Ranking variants of a minibinder against a mycobacteriophage gene 59 protein

The target is the gene 59 protein of a phage that infects Mycobacterium, or possibly a single domain of that protein. The binding site combines a largely hydrophobic helical surface with a loop rich in arginine and lysine.

Target sequence: MGRAAKRTPGYRVQNRKHKRKPCKDCVAQGLPLTRDAKYPGPRCATHHREFKAARSSTSWETRILATYGITAEEYWAIYEFQGGRCYICQRANGKRKRLSVDHDHKTGIVRGLLCTMCNKYILGWARDCIEMLQRAIDYLRKPPAVQVIGERIAPIEADKLRSQT

Starting minibinder, 87 residues: GEELTHLEKLEILQEIAERRMEANIDQWEAAVRAGKNPAVSEEEIAELREAMRKSREAEPGTDENEDKMYAFMDKFEEYEAKYEAAQ

In silico complex, binder last:
Amino acid sequence: MGRAAKRTPGYRVQNRKHKRKPCKDCVAQGLPLTRDAKYPGPRCATHHREFKAARSSTSWETRILATYGITAEEYWAIYEFQGGRCYICQRANGKRKRLSVDHDHKTGIVRGLLCTMCNKYILGWARDCIEMLQRAIDYLRKPPAVQVIGERIAPIEADKLRSQT
Amino acid sequence: GEELTHLEKLEILQEIAERRMEANIDQWEAAVRAGKNPAVSEEEIAELREAMRKSREAEPGTDENEDKMYAFMDKFEEYEAKYEAAQ
């Protein structure tokens, strides 16, 4: 429902710049009206950024509920349980790109929150195979070559290793 | 001890992923040098390795780590797609 702006008789419109409307959210919150709405929208720059952030969050919340059956509250509870980081790498905090909700493709069970790297390039490459992941861990901890021939430092790496002392 | 802490297991899984990514980069570089991956240059491969190194140097859990991790990951996925298209 639109309304034409009323002009008080006796006032002149000045021809310097079009007077912009006050920020819609400043008005609604009862804040000082020191910031104009910033073209093309109805909000000052500050409230525009806040509105965009809230809208993006709402869309994402709708998607994770529809896809995984979890609410935003449940998502952040899992996030907090994991220490605010990807469960596997413990490096990604999800502030630039939210941690992905991961699920078991066989059972459908939601498992936790992972960064793209760990979800795709650890679990995906291993095809969720626990035995394969365990074998890779065992290999790195107790390499078969060392068990057979003892420690042998490859000549192509020897200079690099000396520079570390 | 042989019993690994939870953190030690997670570090090993991270190392596995990194070694596999390095193997992919090596494969793409070999294809570039052989003239079989025209969408990527040796200079771009070198930039990708540098981005990977920078991502590993960042302090875990920080905004810096997030920025550098995705700078690397986005390039890695782009070059993966370019390599696959060239096959």
């Amino acid at each position: 429902m639109g309304r034409a702006a009323k002009r008080t008789p006796g006032y002149r419109v000045q021809n310097r710049k079009h007077k912009r409307k006050p920020c819609k959210d400043c008005v609604a919150q009862g804040l000082p009206l020191t910031r104009d709405a910033k073209y093309p929208g109805p909000r000052c720059a500050t409230h525009h950024r806040e509105f965009k952030a809230a809208r993006s969050s709402t869309s994402w919340e709708t998607r994770i509920l529809a896809t995984y059956g979890i609410t935003a509250e449940e998502y952040w509870a899992i996030y907090e349980f994991q220490g605010g980081r990807c469960y596997i790498c413990q490096r990604a905090n999800g502030k630039r790109k939210r941690l992905s909700v991961d699920h078991d493709h066989k059972t459908g069970i939601v498992r936790g929150l992972l960064c793209t790297m760990c979800n795709k390039y650890i679990l995906g490459w291993a095809r969720d195979c626990i035995e394969m992941l365990q074998r890779a861990i065992d290999y790195l901890r107790k390499p078969p070559a060392v068990q057979v021939i003892g420690e042998r430092i490859a000549p192509i790496e020897a200079d690099k290793l000396r520079s570390q002392t | 001890g042989e019993e690994l802490t939870h953190l030690e297991k997670l570090e090993i899984l991270q190392e596995i992923a990194e070694r596999r990514m390095e193997a992919n980069i090596d494969q793409w570089e070999a294809a570039v040098r052989a003239g079989k991956n025209p969408a990527v240059s040796e200079e771009e491969i070198a930039e990708l390795r540098e981005a990977m190194r920078k991502s590993r140097e960042a302090e875990p859990g920080t905004d810096e780590n997030e920025d550098k991790m995705y700078a690397f990951m986005d390039k890695f996925e782009e070059y993966e797609a370019k390599y696959e298209a060239a096959q």

All structures and binding outcomes here are computed predictions, and none comes from an experiment.

At the start, the binder's first helix lies against target Ile88, Tyr121, Trp125, Ile137 and Leu140. Its third helix meets target Arg96, Lys97, Met117, Lys120 and Tyr121, and the loop leading into that helix reaches target Arg91. Each round applies its mutations to the best design so far.

Round 1 tests L7T, in the first helix. If this mutation were made, binding would probably be untouched. Neither leucine nor threonine holds a steady contact with the target, which may be why the exchange matters little. The starting design stays in place.

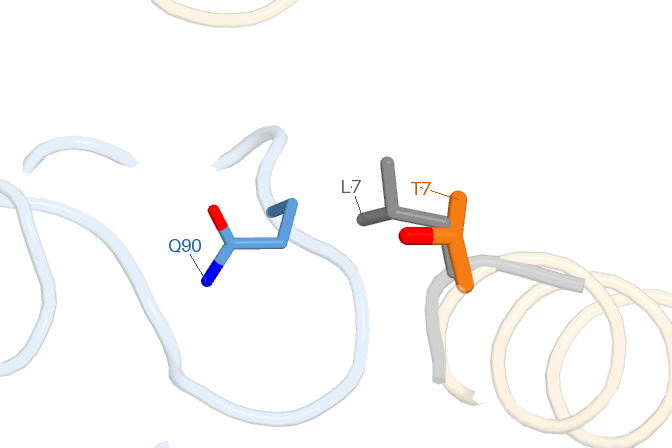
L7T near target Gln90, with the old side chain in gray, the new one in orange and the target's residues in blue. The close-ups each come from a single predicted structure, whose polar contacts are dashed; the text follows the consensus of the predictions, so the two can differ.

With H6V/M21L/P60Y in round 2, binding is predicted to weaken. Beforehand, binder His6 hydrogen-bonds to target Tyr87, Met21 nestles among target Met117, Tyr121 and Trp125, and Pro60 rests on target Arg91. The mutant cannot be placed reliably on the target, so its contacts offer no explanation. Losing a hydrogen bond or a loop-stiffening proline could contribute. The set is dropped.

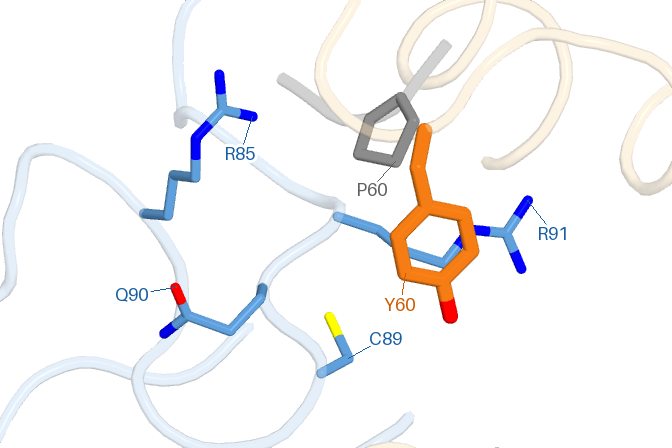
P60Y beside target Arg85, Cys89, Gln90 and Arg91.

With Q14L in round 3, the predicted affinity stays where it was. In the first helix, leucine leans on target Cys89 just as glutamine does, so a more hydrophobic side chain seems to add little here. The binder keeps Gln14.

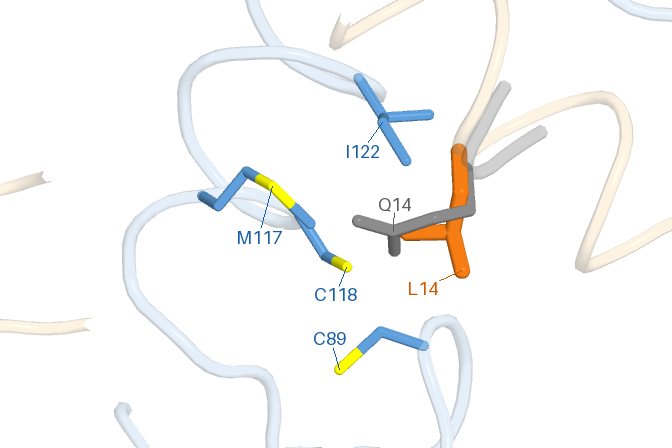
Q14L among target Cys89, Met117, Cys118 and Ile122.

The F76Y mutant of round 4 should bind the target about as well as the best design so far. Either ring on the third helix lies against target Tyr121, and the added hydroxyl finds no hydrogen-bonding partner on the target. The mutation is not kept.

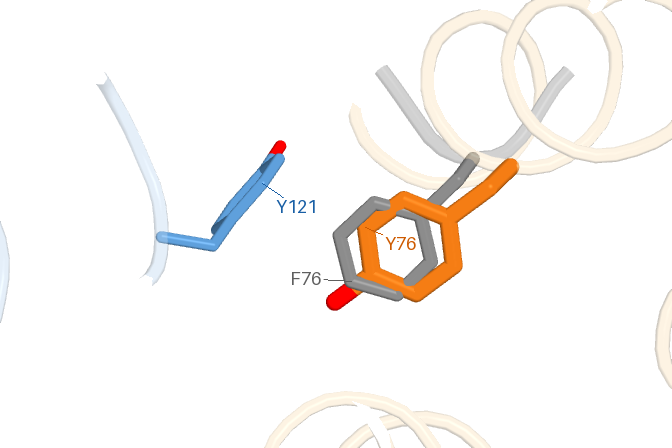
F76Y next to target Tyr121.

Round 5 combines H6R/G61Y/Y70D. If these mutations were made, binding would probably be severely compromised. They alter the histidine bonded to target Tyr87, a loop glycine whose backbone bonds to target Arg91 and Asn93, and a third-helix ring lying along target Arg96 and Lys97. No dependable bound structure emerges, leaving the cause open. Glycine permits backbone shapes that tyrosine resists, and aspartate cannot replace a ring's broad surface, so both changes are plausible suspects. The starting design remains.

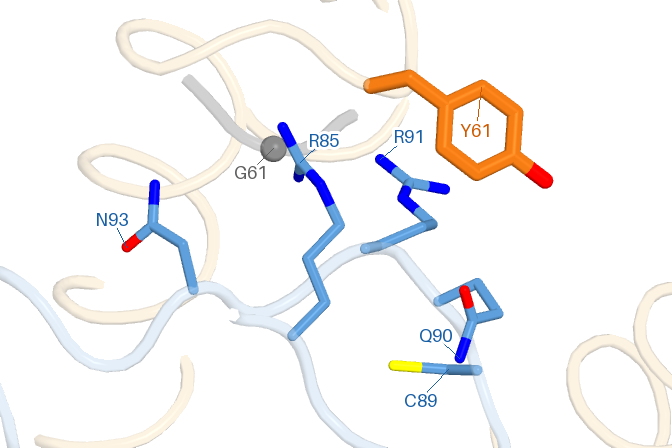
G61Y with target Arg85, Gln90, Arg91 and Asn93.

With L10V/E11D/M73I in round 6, predicted binding improves greatly. In the first helix, binder Glu11 has no lasting partner, whereas the shorter Asp11 forms a salt bridge with target Arg91. Position 10 shifts from target Ile88 to Cys89, and in the third helix position 73 trades target Tyr121 for Thr116 while keeping Met117. Binder Gln14 also gains a hydrogen bond to target Arg91. Better polar pairing around that arginine is an appealing explanation, but no single mutation can take the credit. All three are carried forward.

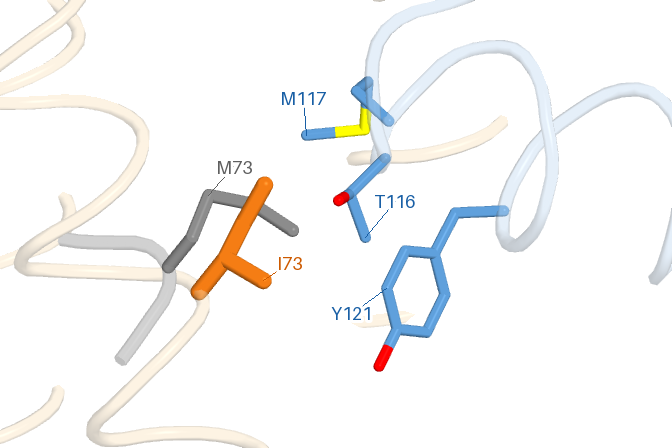
M73I beside target Thr116, Met117 and Tyr121.

With Q14S/R20T/G61N in round 7, the computed affinity falls sharply. In the best design so far, binder Gln14 bonds to target Arg91, Arg20 lies across target Trp125, and the Gly61 backbone bonds to target Arg85. Serine and threonine may be too short to reach those partners, though the mutant's position is too uncertain to check. As in round 5, replacing Gly61 accompanies a large loss, without being isolated as its cause. The set is discarded.

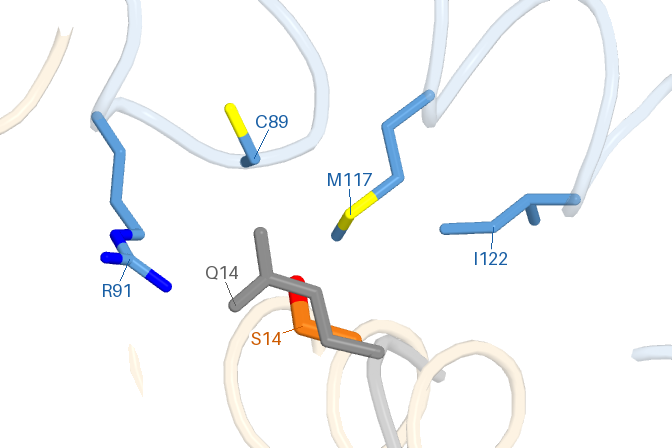
Q14S among target Cys89, Arg91, Met117 and Ile122.

The L7S/E18Y/M21F mutant of round 8 should bind the target more avidly than the best design so far. All three positions lie in the first helix. Binder Leu7 only grazes target Gln90, but Ser7 hydrogen-bonds to target Arg91 through both backbone and side chain. Tyr18 reaches target Met117, where Glu18 has no steady contact, and Phe21 keeps methionine's place against target Met117, Tyr121 and Trp125. The gain may come from giving the arginine a small polar partner, covering more hydrophobic surface, or both. These mutations are kept together.

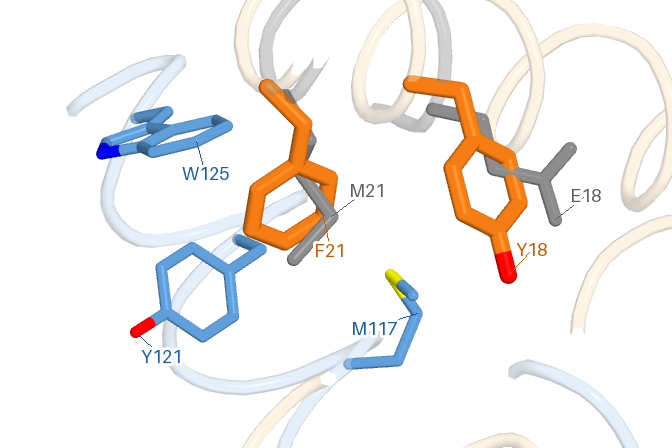
M21F and E18Y with target Met117, Tyr121 and Trp125.

Round 9 tests D63E, at the start of the third helix. If it were made, binding would probably be much the same. Binder Asp63 has a hydrogen bond to target Asn93 and a salt bridge to target Lys95, while the longer glutamate merely brushes that lysine. Those bonds may be worth little, or new contacts between binder Glu43 and the target's amino terminus may offset them. Asp63 stays.

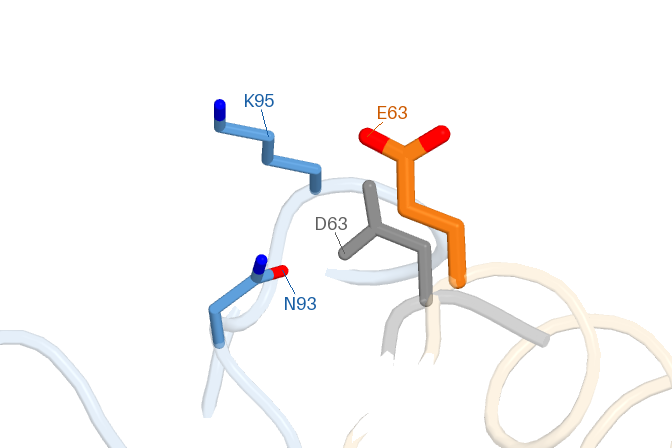
D63E near target Asn93 and Lys95.

With A71D in round 10, binding is expected to improve slightly. Alanine on the third helix hardly reaches target Arg96, whereas aspartate forms a salt bridge with it. Binder Glu2 also gains a salt bridge to target Arg141. An acid suits the basic loop, and the benefit may be small because binder Asp67 and Asp74 pair with the same Arg96. This becomes the best design so far.

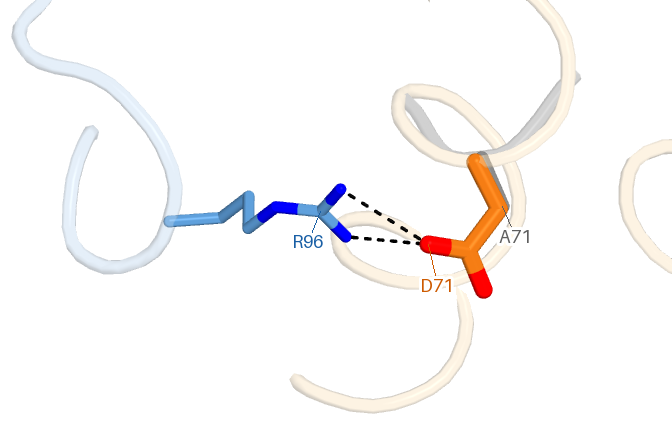
A71D next to target Arg96.

With F21M/A51L/F76Y in round 11, the modelled affinity stays level. Binder Met21 touches the same target residues as Phe21, and position 51, in the second helix, makes no steady contact either way. Tyr76 settles against target Tyr121, which Phe76 only skims, while binder Ile73 loses its contact with that ring. Unless the effects cancel, position 21 accepts either hydrophobic side chain. Nothing is carried forward.

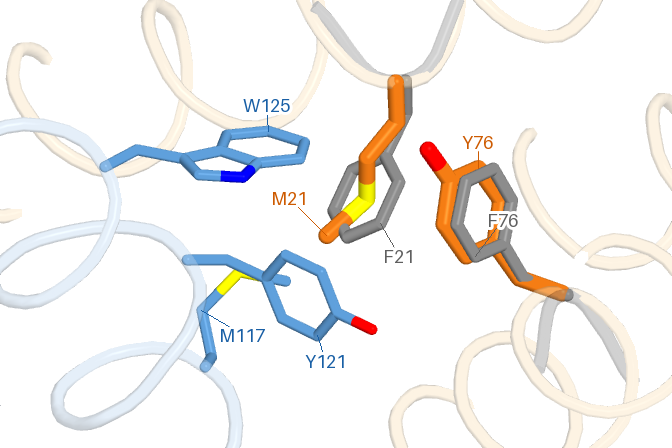
F21M and F76Y around target Met117, Tyr121 and Trp125.

The R19Y/I73F/F76W mutant of round 12 should bind less avidly than the best design so far. Binder position 19 stays at the fringe of target Leu140, Phe73 keeps isoleucine's contacts with target Thr116, Met117 and Tyr121, and Trp76 presses on that tyrosine too. Meanwhile binder Phe21 loses target Met117, and Gly61 loses its bond to target Arg85. The larger rings may crowd the hydrophobic patch and shift the binder. The set is rejected.

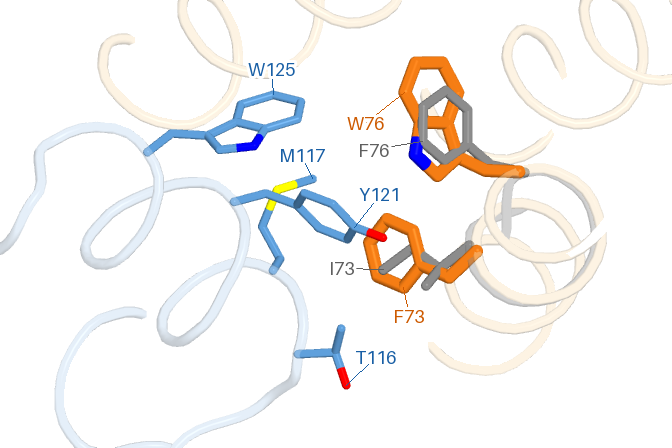
I73F and F76W with target Thr116, Met117, Tyr121 and Trp125.

Round 13 combines H6Y/D63E/D67E. If these mutations were made, binding would probably be slightly compromised. Binder Tyr6 retains histidine's bond to the backbone of target Ile88 and adds one to that of Tyr87. The glutamates preserve the salt bridges to target Lys95 and Arg96, but position 63 releases target Asn93, and binder Asp74 loses its bridge to target Lys97. These mixed changes do not clearly explain the small decline. The mutations are left behind.

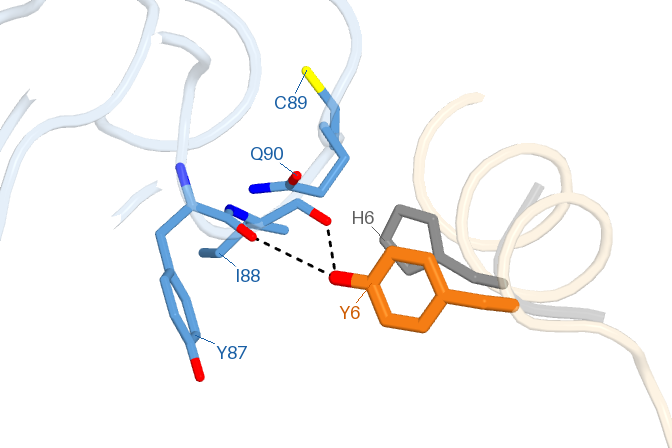
H6Y beside target Tyr87, Ile88, Cys89 and Gln90.

With D67W/M69F/D74E in round 14, predicted binding weakens. Along the third helix, Trp67 lies against target Lys95 and Arg96 but cannot form aspartate's salt bridge. Binder Phe69 keeps target Met117 and loses Cys115, while Glu74 bridges to target Arg96 but no longer to Lys97. Poorer charge pairing with the basic loop is a reasonable inference, although the ring at position 69 may also fit badly. None is kept.

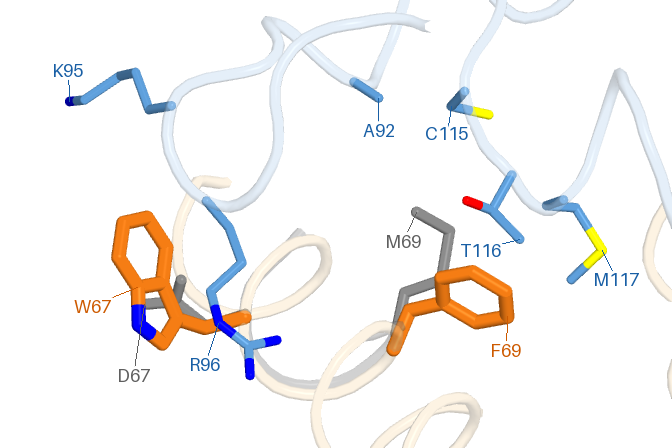
D67W and M69F among target Lys95, Arg96, Cys115 and Met117.

Round 15 returns to D63E, now in a binder carrying Asp71. With this mutation, the computed affinity again stays where it was. Glutamate keeps the salt bridge to target Lys95 and gives up the hydrogen bond to target Asn93, suggesting that this bond is dispensable. The binder retains Asp63.

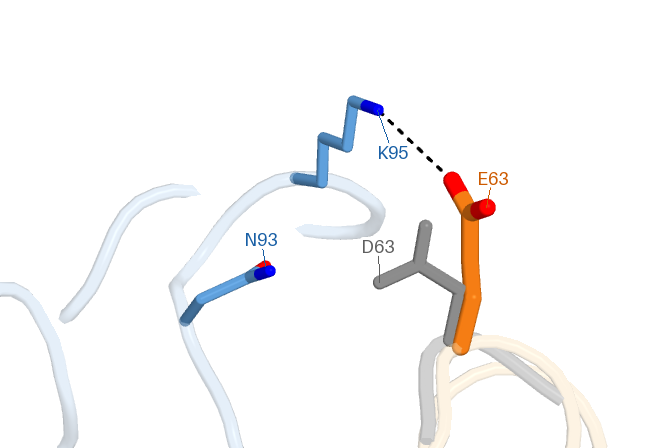
D63E with target Asn93 and Lys95.

The R19M mutant of round 16 should bind much as the best design so far does. On the first helix, Arg19 makes only glancing contact with target Leu140, and methionine makes none that lasts, so the position appears peripheral. The bridge from binder Glu2 to target Arg141 disappears at no evident cost, as in rounds 11 and 15. Arg19 stays.

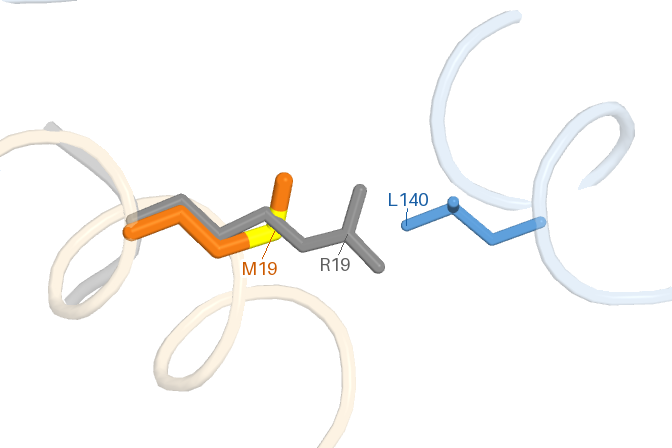
R19M near target Leu140.

Round 17 tests F21M/D74Q/F76I. If these mutations were made, binding would probably be compromised. Binder Met21 keeps phenylalanine's partners and Ile76 gains contact with target Tyr121, but neutral Gln74 forfeits the salt bridges to target Arg96 and Lys97. Since F21M is tolerated in round 11, the lost charge is a likely contributor, though F76I cannot be excluded. The set is not adopted.

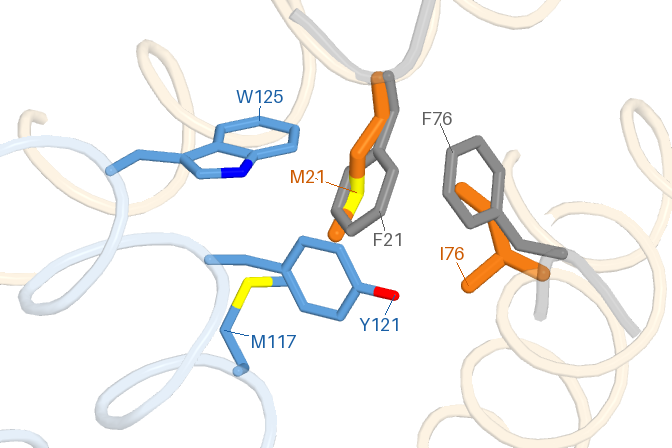
F21M and F76I beside target Met117, Tyr121 and Trp125.

The best design overall is the one from round 10. It carries L7S/L10V/E11D/E18Y/M21F/A71D/M73I, has a confidently modelled interface, and is predicted to bind far better than the start.

Final sequence: GEELTHSEKVDILQEIAYRRFEANIDQWEAAVRAGKNPAVSEEEIAELREAMRKSREAEPGTDENEDKMYDFIDKFEEYEAKYEAAQ

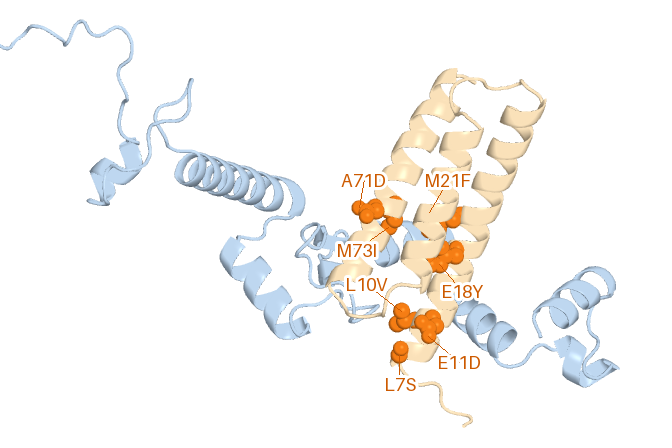
The whole final complex, with the target in pale blue, the binder in pale orange and the side chains that differ from the start as orange spheres.

Against this target, the predictions favor a binder that covers the hydrophobic surface and supplies polar and acidic partners to the basic loop. Binder Ile12, Leu13 and Ile16 provide aliphatic contact around target Ile137 and Leu140. Binder Tyr18, Phe21, Met69 and Ile73 surround target Met117, with Phe21 and Ile73 also meeting target Tyr121, and Arg20 and Phe21 meeting target Trp125. Position 21 appears to accept phenylalanine or methionine.

At the loop, the favored design offers target Arg91 a small hydroxyl at binder position 7, a short acid at 11 and an amide at 14, with valine alongside at 10. Binder aspartates at 67, 71 and 74 pair with target Arg96, while Asp74 and the ring of Tyr70 also engage target Lys97. Binder positions 19 and 63 tolerate the single mutations tried. The warnings all come from combined mutations and are therefore tentative: the predictions favor leaving binder Pro60, Gly61 and Tyr70 alone, and they disfavor shortening positions 14 and 20, enlarging 73 and 76 together, or removing the charge at 67 or 74.